Minibinder design against small ribosomal subunit protein uS8

The target was small ribosomal subunit protein uS8: MRLDPLADALTVISNASMVGKNEVTVRIASKLLGRVLKILKDEGYIGDFEFIEDGRGNAFKVKLIGRINKIGAIKPRFKVKKDEFEYWERRYLPAENVGILIVSTSKGVMTNRDAKKMGIGGVLIAYCY

The starting binder was: MPKFTAEEIELFLIIWNMAKDEDEDVFKEVLVEVLEGNGKSSEWIEKYYPDILEAIKKLAEKQ

The two are predicted to dock like this:
């Protein structure tokens, strides 16, 4: 059995968003998830989020604002070169310039747009639109 | 320590940035998933795992 805290966390968020909840508590807390949540907030897909230490383990409390149509982890973790983003954008995103790919790069976790601006590739970890 | 290609070193750095703050078993699962998704066999990963960890440690010291 493989552990994938990011995929598990994004499933929790996806399920809560699909049923129209205004908030979800994700008991799968990691700094990677925190960086992903920051991107989602900055891109307007979620509201504020808050790190919680409540004695049952760490968690994130995430405000949902009804702007997620689809969100998920990308499996396998494909390495994409700096000139290959458009191929993967067409595979995961519904239209040109709609949605984001979240990419883990040697310079940190960022959107496909930011990775293209920096001229670097990375490993695809998630998508959202 | 085996000599890794530049492409392999880049993947190791990406894995480090993805999972550096995870516990050991989650880190290993991220590492395995990324390497297998990019053409490395399970046998290769198991054979070189200690060397991969050492390479990642050296890369992390430069961050």
């Amino acid at each position: 059995m493989r552990l994938d805290p990011l995929a598990d966390a994004l499933t929790v968020i996806s399920n809560a968003s699909m049923v129209g909840k205004n908030e979800v508590t994700v008991r799968i807390a990691s700094k990677l998830l925190g960086r992903v949540l920051k991107i989602l907030k900055d891109e307007g897909y979620i509201g504020d989020f808050e790190f919680i230490e409540d004695g049952r383990g760490n968690a994130f409390k995430v405000k949902l604002i009804g702007r997620i149509n689809k969100i998920g982890a990308i499996k396998p973790r494909f390495k994409v070169k700096k000139d290959e983003f458009e191929y993967w954008e067409r595979r995961y995103l519904p239209a040109e310039n709609v949605g984001i790919l979240i990419v883990s790069t040697s310079k940190g976790v960022m959107t496909n747009r930011d990775a293209k601006k920096m001229g670097i590739g990375g490993v695809l970890i998630a998508y959202c639109y | 320590m085996p000599k890794f290609t530049a492409e392999e070193i880049e993947l190791f750095l990406i894995i480090w940035n993805m999972a550096k703050d995870e516990d050991e078993d989650v880190f290993k699962e991220v590492l395995v998933e990324v390497l297998e998704g990019n053409g490395k066999s399970s046998e290769w990963i198991e054979k070189y795992y200690p060397d991969i960890l050492e390479a990642i440690k050296k890369l992390a010291e430069k961050q």

All structures and outcomes here were predicted by a model rather than measured, and real binding may differ.

The first variant was D21H+N38L. Binder loop residue D21 lay against target K31, while N38 in helix 2 hydrogen-bonded to the target backbone at R77 and K79. Relative to the starting baseline, the pair weakened the predicted association. Neither new residue could be placed reliably. Leucine cannot make asparagine's side-chain hydrogen bonds, a plausible cost, though D21H may also have contributed.

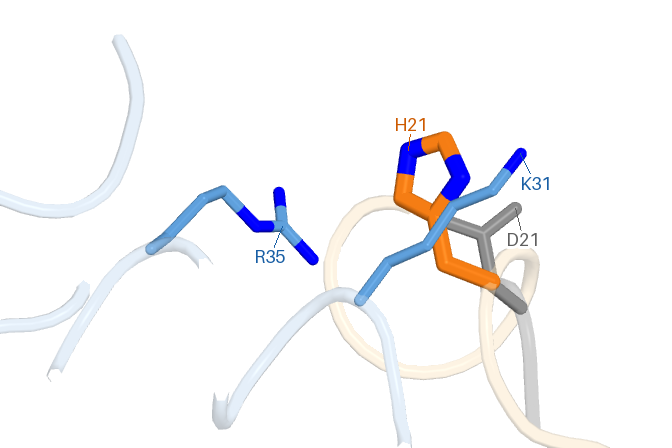
D21H overlaid on the earlier pose near target K31 and R35, with the old side chain gray, the new one orange and target residues blue. Only one of the repeated predictions is pictured each time, with dashes for its possible hydrogen bonds; the text goes by what most predictions agree on, which may be fewer bonds.

In I14T+E22V, the binder's original I14 in helix 1 touched target K79, S104, T105 and V123, and its loop residue E22 grazed target S30 and L32. With both mutations, the complex was expected to be less stable. Its geometry was uncertain. The smaller, polar threonine may have filled the isoleucine site poorly, but the two effects were not separated.

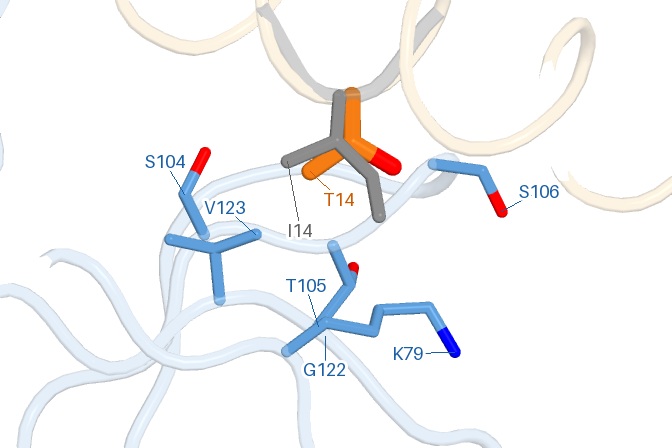
I14T overlaid on the earlier pose, with target K79, S104, T105, S106, G122 and V123.

L53K changed a binder helix 3 residue with no persistent target contact. For predicted binding, it was inconsequential and was not kept. Lysine also stayed clear of the target, probably explaining the indifference.

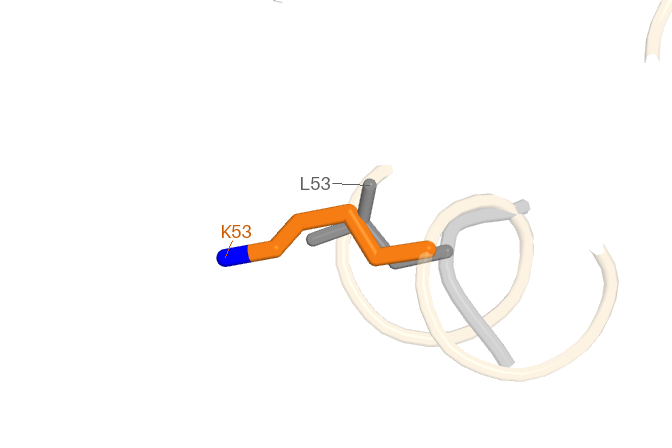
L53K, with no target residue near enough to draw.

V26I enlarged a binder helix 2 residue that lacked a regular partner on the target. Relative to the baseline, it left the modelled association about the same and was dropped. Isoleucine reached target L3 and P5, but that packing apparently added little.

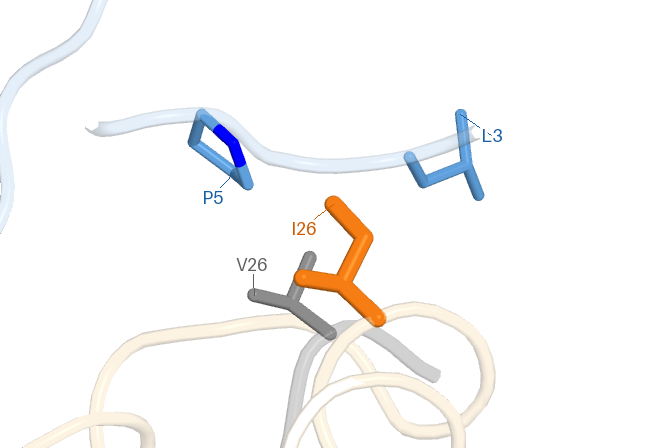
V26I with target L3 and P5.

L13M+E22K altered binder L13, which rested on target S106 from helix 1, and E22, at the fringe of target S30 and L32. With these mutations, the complex was predicted to be less stable. No dependable arrangement emerged. A positive charge near target K31 could have been unfavorable, although methionine's part remained unknown.

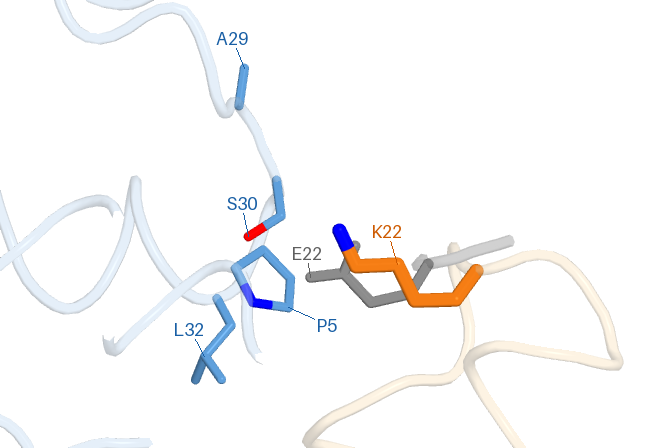
E22K with target P5, A29, S30 and L32.

E36I replaced a glutamate in binder helix 2 that formed a salt bridge with target R2. For computed binding, it made little difference and was not retained. Isoleucine found no lasting partner, and binder N17 lost its hydrogen bond to target S106. Meanwhile, binder I14 gained a backbone hydrogen bond to target S104, and binder M18 met target R77 and V123. Either the bridge mattered little or these shifts compensated.

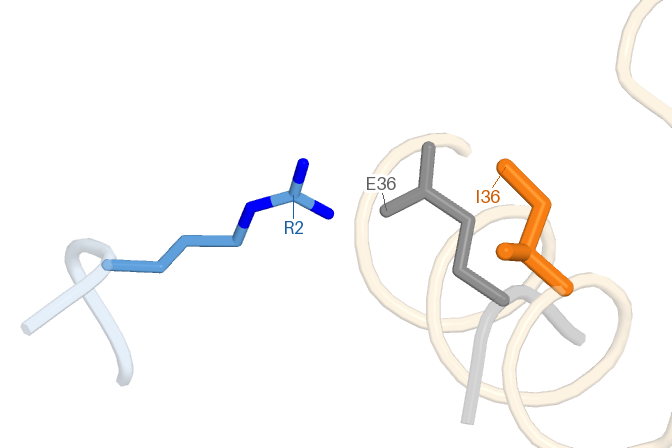
E36I with target R2.

F12L shrank a binder helix 1 residue that did not consistently touch the target. Against the baseline, the predicted association was essentially unaltered, and F12 stayed. Leucine made no steady contact either, suggesting a position outside the interface.

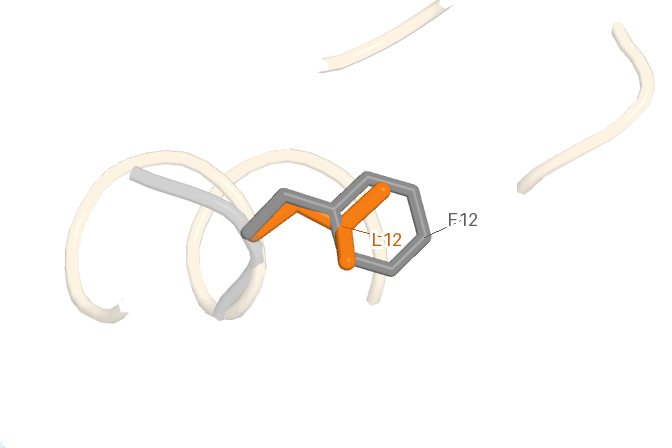
F12L, with no target residue within drawing range.

E10I replaced the binder helix 1 glutamate that lay along target K79 and formed a salt bridge with it. With isoleucine there, the complex was expected to be less stable. The new contacts were unresolved, but losing the charge pairing was a likely cause.

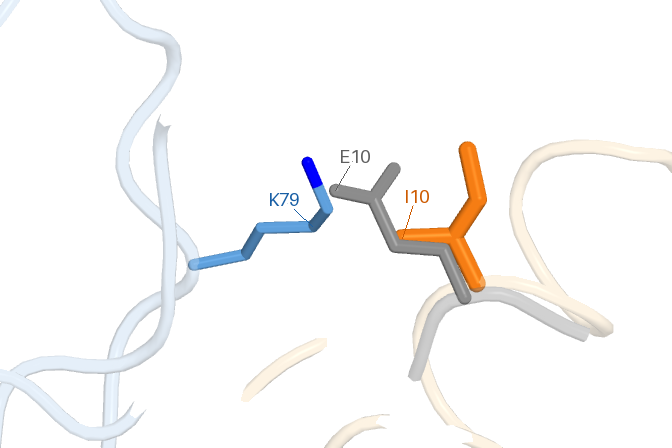
E10I with target K79.

M18Y changed a binder helix 1 residue that touched target S104. For predicted binding, it was harmful. The binder could not be positioned with confidence; a rigid, bulky ring may have fitted poorly where flexible methionine could adapt.

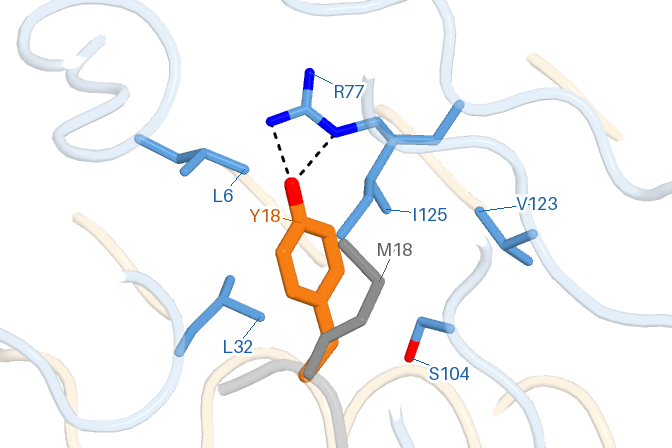
M18Y with target L6, L32, R77, S104, V123 and I125.

V26Y+E29S altered binder helix 2, where V26 had no stable target contact and E29 leaned on target L3. Relative to the baseline, the pair greatly strengthened the predicted association and was carried forward. Binder Y26 packed against target P5 and S30, and binder S29 hydrogen-bonded to the backbone of target L3. Binder I14 also gained a backbone hydrogen bond to target S104, and binder N17 reached target G108. The ring plausibly covered surface that valine and isoleucine could not, while serine removed a negative charge near target D4, but neither mutation was tested alone.

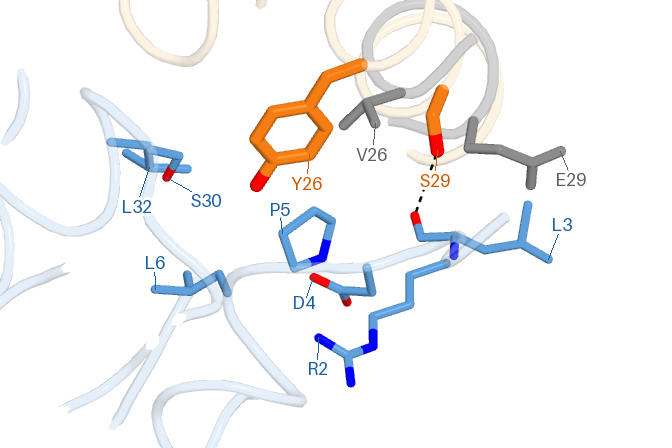
V26Y+E29S with target R2, L3, D4, P5, L6, S30 and L32.

On this new baseline, E33Y replaced a binder helix 2 glutamate that formed salt bridges with target K75 and R77 but sat near the like-charged target D4. With tyrosine, the modelled complex was less stable. The ring touched only target R77, and binder V34 lost contact with target V123. The salt bridges probably outweighed any repulsion from D4.

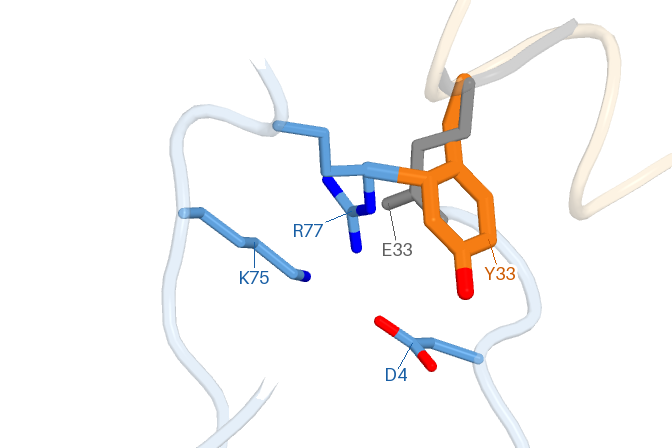
E33Y with target D4, K75 and R77.

D21E+E33Q lengthened the binder loop residue beside target K31 and neutralized the glutamate paired with target K75 and R77. For predicted binding, the combination was very harmful. No reliable binding geometry remained. Loss of the charge at binder position 33 would fit both this result and E33Y, though D21E could have shared the blame.

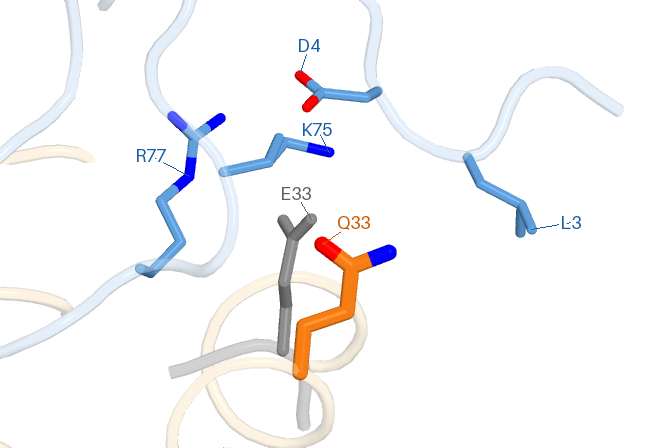
E33Q overlaid on the earlier pose, with target L3, D4, K75 and R77.

E22R reversed the charge of binder E22, which in this baseline nestled against target S30 and K31 and hydrogen-bonded to the target backbone at K31 and L32. Compared with the baseline, it sharply weakened the computed association. Arginine's placement was uncertain. The site probably favored a carboxylate that could accept backbone hydrogen bonds, consistent with the earlier variants containing valine or lysine here.

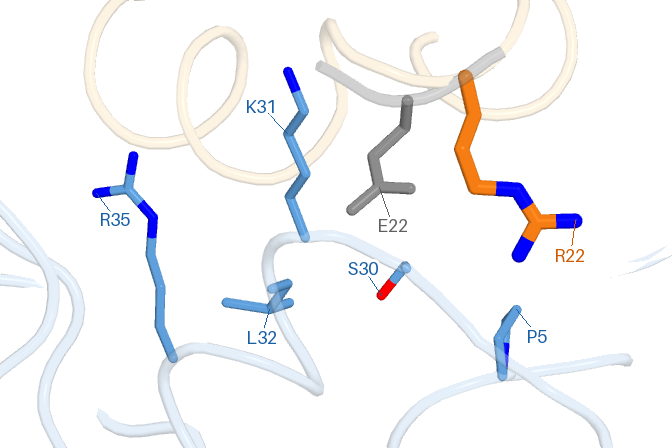
E22R with target P5, S30, K31, L32 and R35.

G37S added a side chain in binder helix 2, where glycine only brushed target F78. With serine, the complex was predicted to be more stable, and this became the baseline. Serine contacted target P76 and R77 and hydrogen-bonded to the R77 backbone, while binder M18 gained contact with target L32. A small polar residue seemed to fill a gap and satisfy exposed backbone.

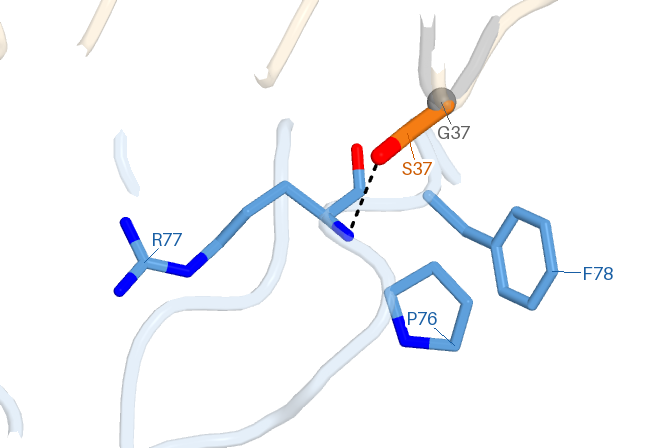
G37S with target P76, R77 and F78.

V30I enlarged a binder helix 2 residue with no sustained target contact. For predicted binding, it was beneficial and joined the baseline. Isoleucine only skimmed target L32, and binder S29 lost its hydrogen bond to target L3, so the contacts did not explain the gain.

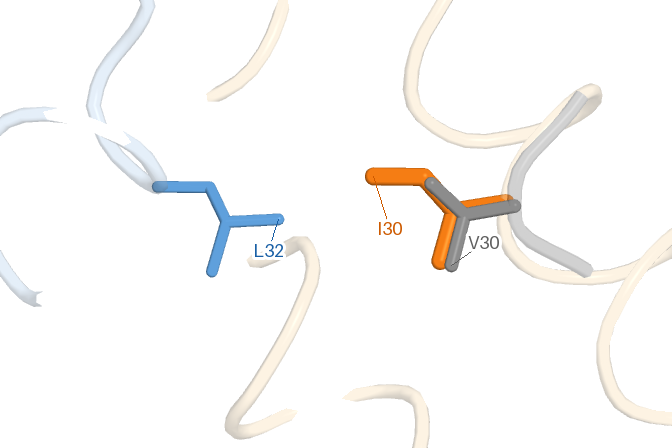
V30I with target L32.

L53K was tried on the updated baseline, where binder L53 still had no regular target contact. Relative to that baseline, the expected association was about the same, and the mutation was left out. Lysine again found no partner, presumably being too far from the target.

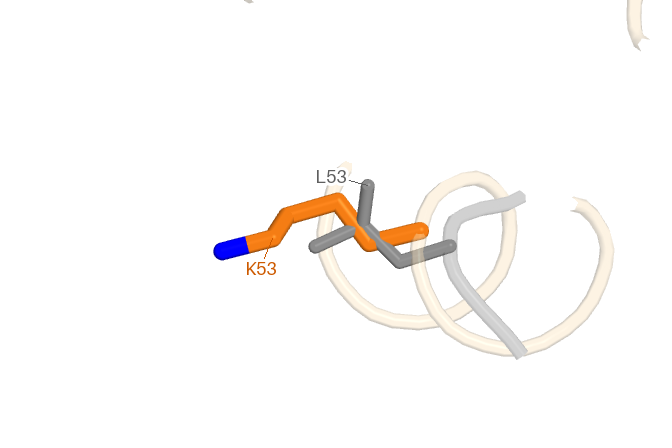
L53K, with no target residue close enough to show.

The best design carried V26Y+E29S+V30I+G37S and was predicted to bind far better than the start, with a confidently modelled interface: MPKFTAEEIELFLIIWNMAKDEDEDYFKSILVEVLESNGKSSEWIEKYYPDILEAIKKLAEKQ

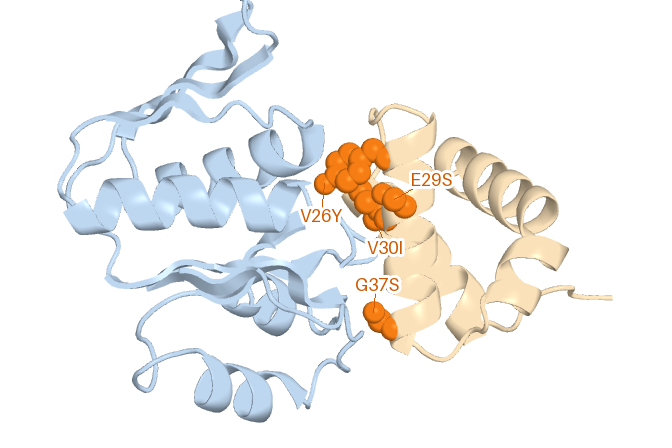
The final complex, with the target pale blue, the binder pale orange and side chains changed from the start as orange spheres.

Overall, the predictions favored glutamates at binder position 10 for target K79, at 33 for target K75 and R77, and at 22 for the target backbone at K31 and L32. Between them, they favored hydrophobic binder residues: I14 against target S104, T105 and V123, and flexible M18 against target L32, R77 and I125. Small polar residues, binder S37 and N38, suited the target backbone at R77 and K79. Binder Y26 over target P5 and S30 was favored together with binder S29, as was isoleucine at binder position 30. The evidence for positions 14, 26, 29 and 38 came only from paired mutations.

The predictions argued against removing the acids at binder positions 10, 22 and 33, especially by charge reversal at 22, and against tyrosine at 18. The substitutions tried at binder positions 12, 36 and 53 were tolerated but offered no predicted gain.